# Fitting a nanobody to LL-diaminopimelate aminotransferase

How does a binder cover a surface that mixes aromatic and aliphatic side chains with charged groups and exposed backbone? Burying nonpolar atoms is favorable, but burying a polar group costs energy unless it finds a partner. A site formed mostly by helices and loops of bacterial LL-diaminopimelate aminotransferase poses this problem.

Target: MTQCGAAAIFTPEGQSQVRQHIDYYLENARTILDWAHRTGLKAYGGEDSPYVWLQTPDGCGSWEFFDRMLNEAGVVCTPGVGFGPCGEGYVRLTAFNTHDATREAMEQLAGLSL

Starting nanobody: QVQLQESGGGLVQAGGSLRLSCAASAADLDLDFMGWYRQAPGKERAAAAAAFGGGVTEAADSVKGRFTISRDNAKNTVYLQMNSLKPEDTAVYYCAAASRGSGLRAYWGQGTQVTVSS

A model of the two together, with the target as the first chain:
């Protein structure tokens, strides 16, 4: 495997482009965090990674909340138990999307019964 | 943008087996999630089994030990092996998928009928 493909990302222009893409998605993570705070759900992450971890409501496991989010709101998350037993009680939301799609998804989550 | 083709449904006797397939097609696929939902007559659609990136899978308690989900990432295809089928497994089975680029929204297949006779 050659090193030629990686050289462009280490230029100042390449590093700036990567940082702009990450910052774009981190804005989406803030939108998701804001939604969680408004609904009273505890949420974590979104600072160095475009993933937000959302604590599930009382009495609701990771799989159940994943199922409810998709069925009731059309929003996909990853149930935390999919990463192991320590993930029980959490779901992971991705911020990898456009700003408009992220806001639309948060509006759809208003239909979720909490 | 992502099109899903289900196959493998049909009529089977209780105790029997079926394997469902769902192939995803679209340019530039990078799927985080592929899974199966089912809707029995008169009931709400519910998750049956799901496969996530990194080789992680989960299934509903009602089908654990009987249904096994697997992925072939080279083919962008997910399979549901259904063993020890019961009449209550009778439902339309829908494939669902989400790519990293689509964000939080899922794509759905058209559904395939599974009928388990007693």
């Amino acid at each position: 495997m050659t090193q030629c493909g990686a050289a462009a990302i280490f230029t100042p222009e390449g590093q700036s482009q990567v940082r702009q893409h990450i910052d774009y998605y981190l804005e989406n993570a803030r939108t998701i965090l804001d939604w969680a705070h408004r609904t009273g759900l505890k949420a974590y992450g979104g600072e160095d990674s475009p993933y937000v971890w959302l604590q599930t409501p009382d009495g609701c496991g990771s799989w159940e909340f994943f199922d409810r989010m998709l069925n009731e709101a059309g929003v996909v998350c990853t149930p935390g138990v999919g990463f192991g037993p320590c993930g029980e009680g959490y779901v992971r939301l991705t911020a990898f999307n456009t700003h408009d799609a992220t806001r639309e998804a948060m509006e759809q989550l208003a239909g979720l019964s909490l | 943008q992502v099109q899903l083709q289900e196959s493998g449904g049909g009529l089977v006797q209780a105790g029997g087996s079926l394997r469902l397939s769902c192939a995803a097609s679209a340019a530039d696929l990078d799927l985080d999630f592929m899974g199966w939902y089912r809707q029995a007559p008169g009931k709400e659609r519910a998750a049956a089994a799901a496969a996530f990136g990194g080789g992680v899978t989960e299934a509903a308690d009602s089908v654990k030990g009987r249904f096994t989900i697997s992925r072939d990432n080279a083919k962008n295809t997910v399979y549901l092996q259904m063993n020890s089928l019961k009449p209550e497994d009778t439902a339309v089975y829908y494939c669902a998928a989400a790519s990293r680029g689509s964000g939080l929204r899922a794509y759905w297949g058209q559904g395939t009928q599974v009928t388990v006779s007693s």

Numbering is sequential along each chain, with no antibody scheme applied. Every structure and binding effect here is computed, not measured. Mutations always belong to the binder, and each variant is compared with the parent sequence, the best design up to that point.

## 1. p.Phe33Ile + p.Arg100Tyr

What happens when CDR1 loses an aromatic ring and CDR3 gains one?

Prediction: The variant ranks far worse, with no reliable binding pose. In the parent sequence, Phe33 rests on target Phe66, Leu70 and Val76, while Arg100 only grazes the target. Losing the ring is a plausible cause, but the mutations are not separated.

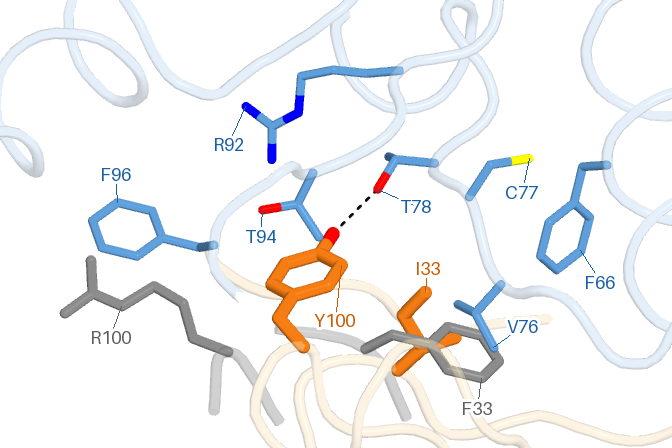
Close-up of p.Phe33Ile + p.Arg100Tyr with target Phe66, Val76 and Phe96 (old side chains gray, new orange, target blue). Here and below, any dashes link polar atoms that lie close in one sampled model; some don't hold up in repeat predictions, and the text doesn't count them.

## 2. p.Gly101Gln + p.Ala106Met

How do longer side chains fare at two small CDR3 positions?

Prediction: Predicted affinity falls sharply, and the model cannot place the binder confidently. Binder Gly101 originally brushes target Phe96 and Asn97, and Ala106 lies near target Leu70, Gly74 and Val76. Sparse contact need not mean spare room.

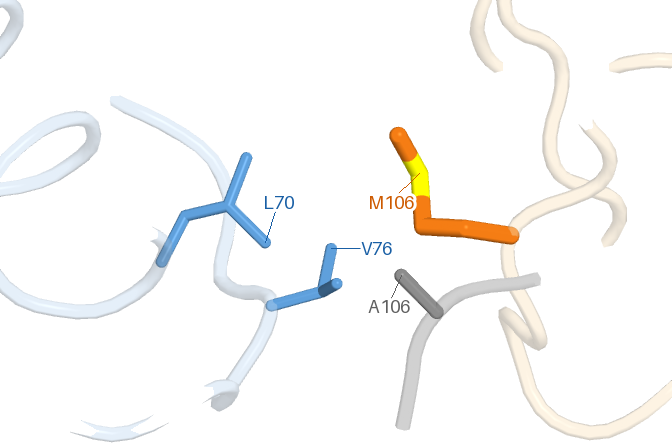
p.Ala106Met with target Leu70 and Val76.

## 3. p.Gly101Ser + p.Leu104Tyr

What do two new hydroxyls do in CDR3?

Prediction: The ranking is essentially unchanged, so the parent sequence stays. Tyr104 keeps leucine's backbone hydrogen bond to target Val76 and adds bonds to target Asn97 and the Thr94 backbone. Ser101 makes no lasting contact. The new bonds may only repay the cost of removing water.

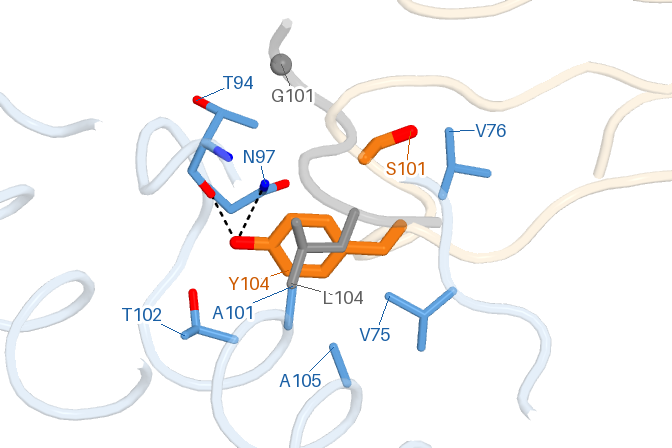
p.Gly101Ser + p.Leu104Tyr with target Val76, Thr94 and Asn97.

## 4. p.Phe52Leu + p.Val56His

What if CDR2 gives up one ring and acquires a more polar one?

Prediction: This variant ranks worse. Leu52 retains target Pro79 and reaches Gly82, but abandons Phe66 and Thr78. His56, like valine, touches Gly82. Binder Phe33 also loses target Val76, so reduced nonpolar coverage may explain the decline.

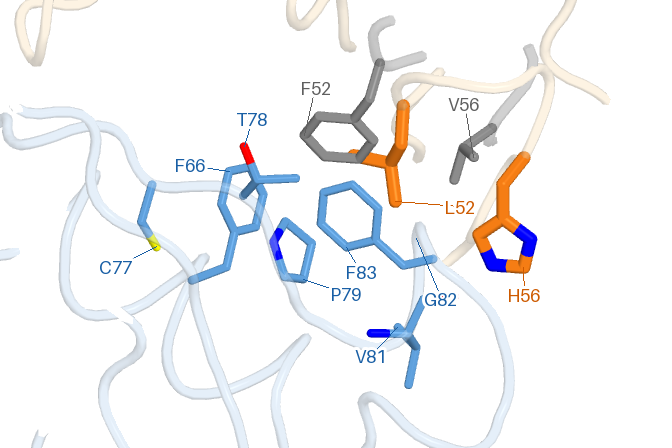
p.Phe52Leu + p.Val56His with target Phe66, Thr78, Pro79 and Gly82.

## 5. p.Glu58Asp + p.Leu104Tyr

What does a shorter CDR2 acid do alongside the CDR3 tyrosine?

Prediction: Predicted affinity holds about level, and neither mutation is kept. Asp58 still meets target Trp63 but loses Val81, while Tyr104 again bonds to target Thr94 and Asn97. In both pairings, tyrosine's extra contacts bring no net gain.

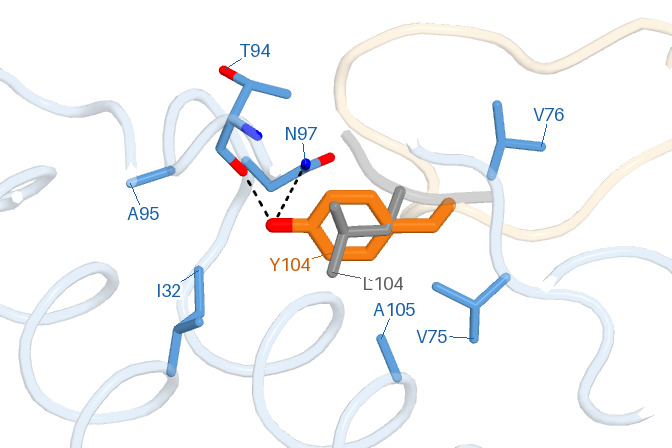
p.Leu104Tyr with target Val76, Thr94 and Asn97.

## 6. p.Ala50Leu + p.Gly103Arg

How does the interface respond to added bulk in both CDR2 and CDR3?

Prediction: The design ranks much worse and has no dependable pose. Ala50 already sits against target Trp63 and Phe66, and Gly103 skims target Thr94, Phe96 and Asn97. Either replacement could crowd its surroundings.

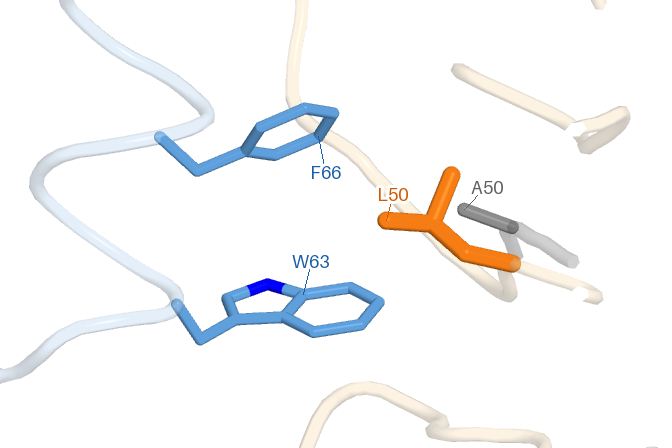
p.Ala50Leu with target Trp63 and Phe66.

## 7. p.Arg105Leu

What follows when a CDR3 charge gives way to a hydrocarbon?

Prediction: Predicted affinity rises, and this variant becomes the parent sequence. Arginine's salt bridge to target Glu104 disappears, and leucine lies against the target helix at Ala101, Glu104 and Ala105. The binder backbone also gains hydrogen bonds, from Leu104 to target Asn97 and from Ala106 to target Gly74. Salt bridges compete with water, so nonpolar packing and a better seated loop probably outweigh this one.

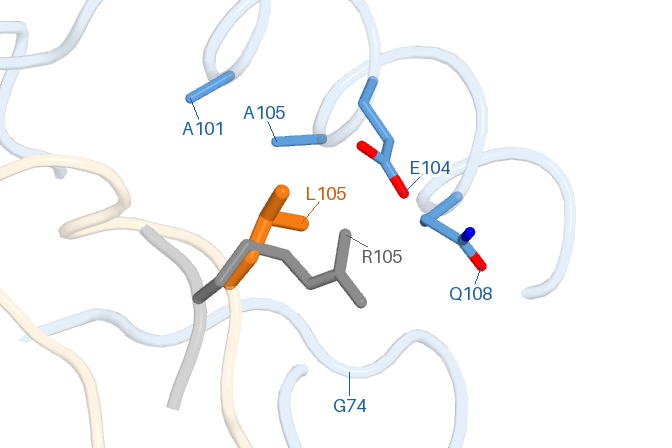
p.Arg105Leu with target Ala101, Glu104 and Ala105.

## 8. p.Ala96Lys

What does a long, charged side chain do at the base of CDR3?

Prediction: The ranking becomes far worse. Where alanine only grazes target Leu70, lysine presses on it and hydrogen-bonds to Asn71. However, binder framework residue Tyr37 loses its contacts with target Asp67 and Asn71, including a bond to the Asp67 backbone. Lysine appears to displace more than it supplies.

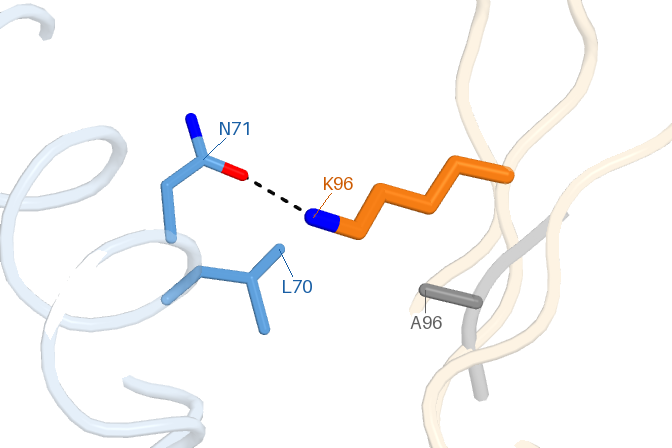
p.Ala96Lys with target Leu70 and Asn71.

## 9. p.Phe52Tyr + p.Leu105Pro

What comes of a hydroxyl in CDR2 and a proline in CDR3?

Prediction: Predicted affinity drops steeply, leaving no trustworthy pose. Proline restricts the backbone and replaces the leucine that covers the target helix. Tyrosine adds a polar tip to a ring lying on target Phe66, Thr78 and Pro79. Either could be responsible.

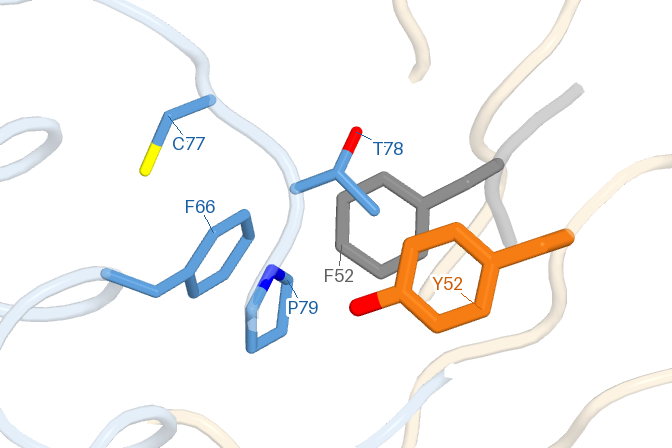
p.Phe52Tyr with target Phe66, Thr78 and Pro79.

## 10. p.Phe33Ser + p.Ala98Leu

What if nonpolar bulk moves from CDR1 to CDR3?

Prediction: The variant ranks far worse. Ser33 gives up target Phe66 and Leu70 and scarcely reaches Val76. Leu98 meets only Val76, as alanine does. The patch vacated by phenylalanine seems to go unfilled.

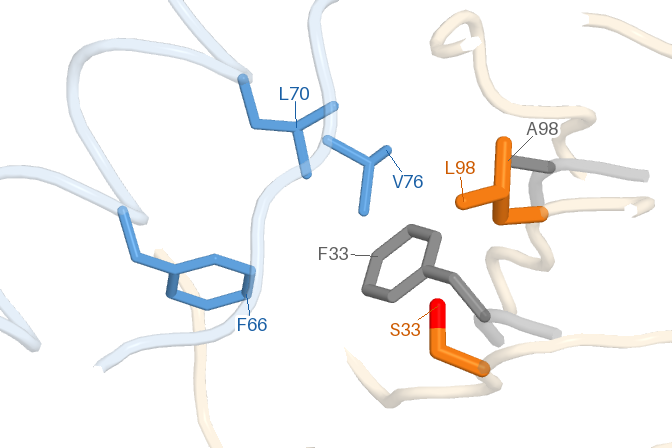
p.Phe33Ser + p.Ala98Leu with target Phe66, Leu70 and Val76.

## 11. p.Gly103Tyr + p.Ala106Ile

How does CDR3 fare with an added ring and a branched side chain?

Prediction: Predicted affinity falls heavily. Tyr103 bonds to the backbone of target Val76 and Thr94, replacing glycine's bond to Asn97. Ile106 touches target Leu70 and Val76 but forfeits the backbone bond to Gly74, and binder Tyr37 loses target Asp67. The bulk seems to shift the binder off its established contacts.

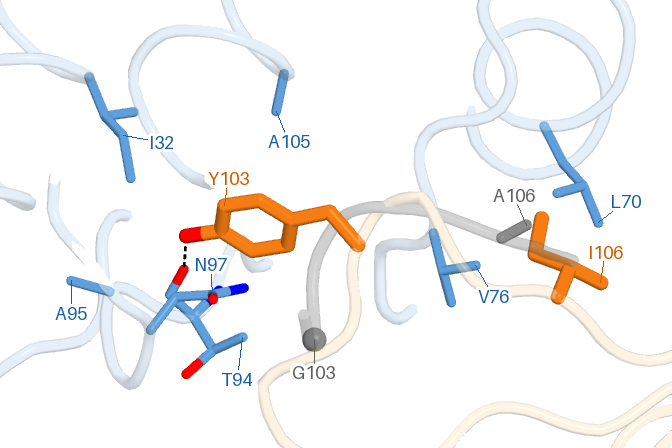
p.Gly103Tyr + p.Ala106Ile with target Leu70, Val76, Thr94 and Asn97.

## 12. p.Phe52Trp + p.Glu58Leu

What happens when CDR2 takes a larger ring and sheds a charge?

Prediction: The variant ranks better, and both mutations enter the parent sequence. Trp52 preserves contact with target Phe66, Thr78 and Pro79 and adds a hydrogen bond to the Cys77 backbone, presumably through its indole NH. Leu58 keeps target Trp63, Val81 and Gly82 and adds Pro79. These nonpolar neighbors plausibly suit leucine better than a carboxylate, though neither mutation is tested alone.

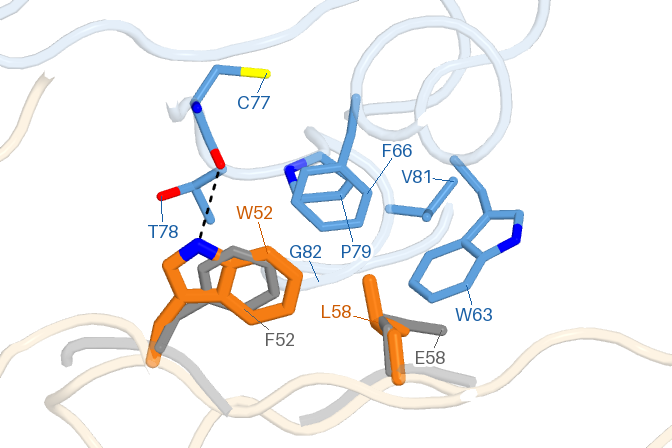
p.Phe52Trp + p.Glu58Leu with target Trp63, Phe66, Cys77, Pro79 and Val81.

## 13. p.Val56Ile + p.Gly103Ser

What do small enlargements in CDR2 and CDR3 do?

Prediction: Predicted affinity rises, and the pair is carried forward. Ile56 extends beyond target Gly82 to Phe83. Ser103 keeps the backbone bond to target Asn97 and adds a side-chain bond, while binder Gly101 gains a backbone bond to target Thr98. Some packing by binder Ala98 and Leu104 is lost, but the additions apparently outweigh it.

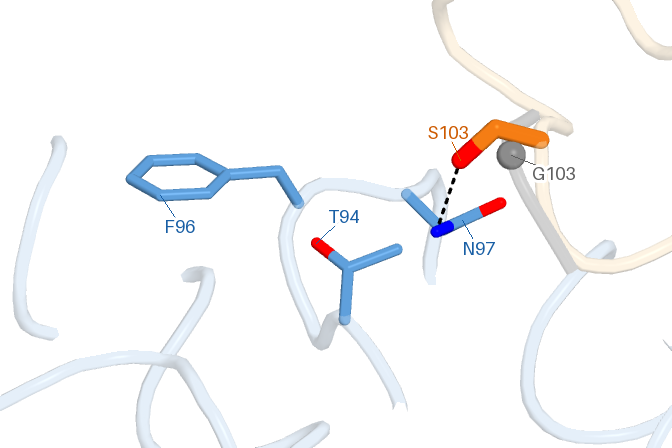
p.Gly103Ser with target Thr94, Phe96 and Asn97.

## 14. p.Ser103Asn + p.Ala106Leu

What results from an amide and a larger aliphatic group in CDR3?

Prediction: This design ranks worse. Asn103 trades serine's bonds to target Asn97 for bonds to the Val76 and Thr94 backbone. Leu106 touches target Leu70 and Gly74 but loses the Gly74 hydrogen bond. Binder Tyr37 again leaves target Asp67, suggesting that the interface shifts.

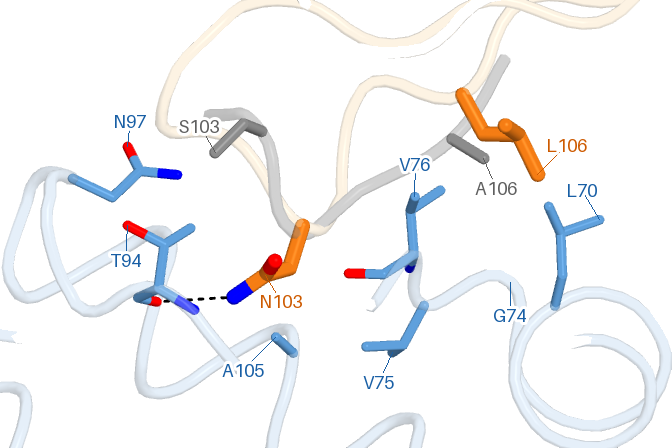
p.Ser103Asn + p.Ala106Leu with target Leu70, Gly74, Val76, Thr94 and Asn97.

## 15. p.Trp52Asn + p.Leu58Asn

How do two amides perform in CDR2?

Prediction: Predicted affinity falls a long way. Asn52 hydrogen-bonds to target Thr78 but loses tryptophan's packing and its Cys77 bond. Asn58 keeps target Trp63 and Pro79 while losing Val81 and Gly82. The new polar contact seems a poor exchange for so much buried surface.

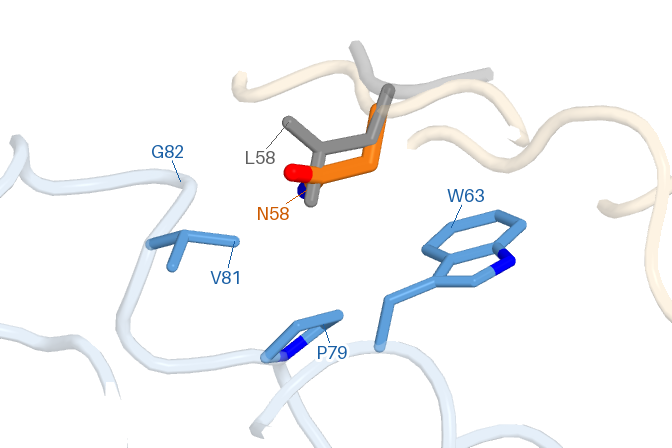
p.Leu58Asn with target Trp63, Pro79, Val81 and Gly82.

## 16. p.Leu58Asn + p.Ser103Asn

What if CDR2 and CDR3 each receive an amide?

Prediction: The variant ranks far worse. Asn58 retains only target Trp63, and Asn103 hovers near target Asn97 without serine's bonds. Binder Gly101 also loses its bond to target Thr98, so both loops appear to loosen.

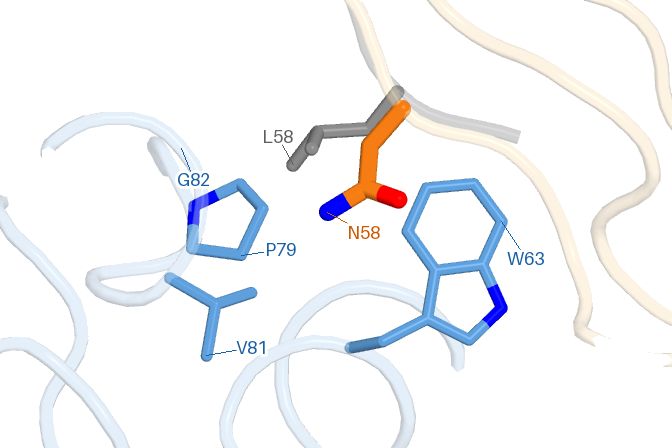
p.Leu58Asn with target Trp63, Pro79, Val81 and Gly82.

## 17. p.Leu58Tyr + p.Ser103Asn

What does an aromatic ring at binder position 58 do alongside the CDR3 amide?

Prediction: Predicted affinity falls sharply. Despite its size, Tyr58 meets only target Trp63. Asn103 bonds to the backbone of target Thr94 instead of to Asn97, and framework residues Tyr37 and Ala47 lose contacts. Size apparently cannot substitute for fit, though the blame cannot be divided.

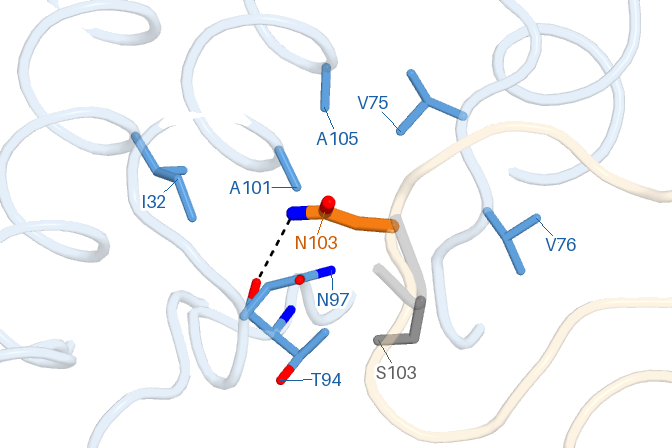
p.Ser103Asn with target Thr94 and Asn97.

## 18. p.Leu58Asn

What does the amide at binder position 58 do by itself?

Prediction: It ranks worse. Asparagine keeps target Trp63 but loses Pro79, Val81 and Gly82, which supports a nonpolar role for leucine. The decline is smaller than in variants 15 and 16, implying that Asn52 and Asn103 carry costs of their own there.

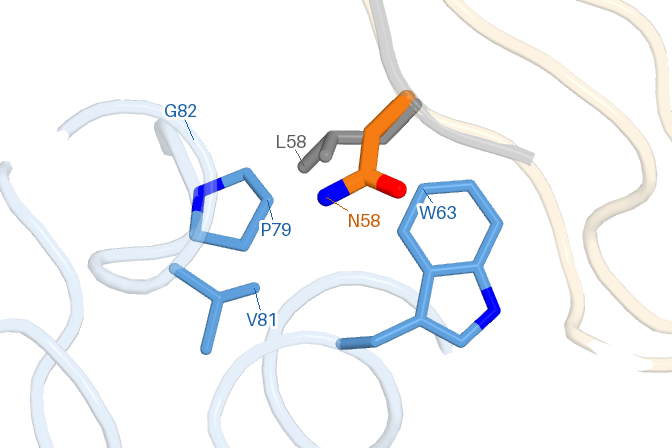
p.Leu58Asn with target Trp63, Pro79, Val81 and Gly82.

## What the predictions favor

The best design is variant 13, carrying p.Phe52Trp + p.Val56Ile + p.Glu58Leu + p.Gly103Ser + p.Arg105Leu. It ranks far better than the starting nanobody, and its interface is modelled with confidence.

Final nanobody: QVQLQESGGGLVQAGGSLRLSCAASAADLDLDFMGWYRQAPGKERAAAAAAWGGGITLAADSVKGRFTISRDNAKNTVYLQMNSLKPEDTAVYYCAAASRGSSLLAYWGQGTQVTVSS

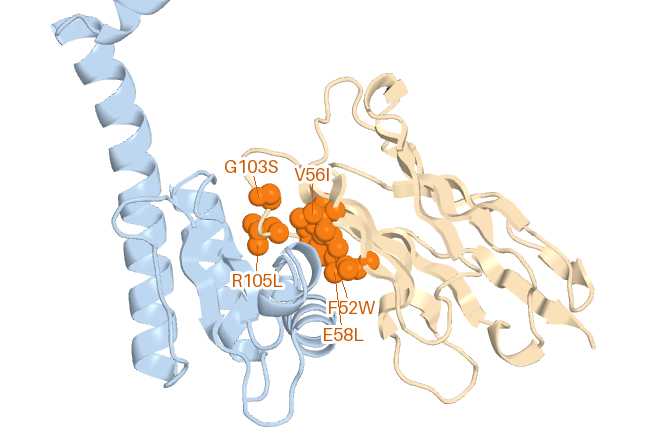
The final complex, with the target pale blue, the binder pale orange and side chains that differ from the start as orange spheres.

The predictions favor well-fitted nonpolar side chains. Binder Phe33 covers target Phe66, Leu70 and Val76, while Trp52 combines a broad ring with a hydrogen bond to target Cys77. Aliphatic residues suit binder position 56 against target Phe83, position 58 against target Trp63, Pro79 and Val81, and position 105 against the helix around target Ala105.

The favored polar contacts come largely from the CDR3 backbone, with binder Gly101, Leu104 and Ala106 bonding to target Thr98, Val76 and Gly74, respectively. Serine at binder position 103 adds a short link to target Asn97. In the framework, Tyr37, Arg45 and Ala47 hold the target helix at Asp67 and Asn71.

In the binder, the predictions argue against lysine at 96 and asparagine at 58. Paired mutations also caution, less directly, against shrinking 33 or 52, enlarging 50 or 106, exceeding serine's size at 103, and placing proline at 105. New contacts appear to help most when they leave the framework and backbone hydrogen bonds in place.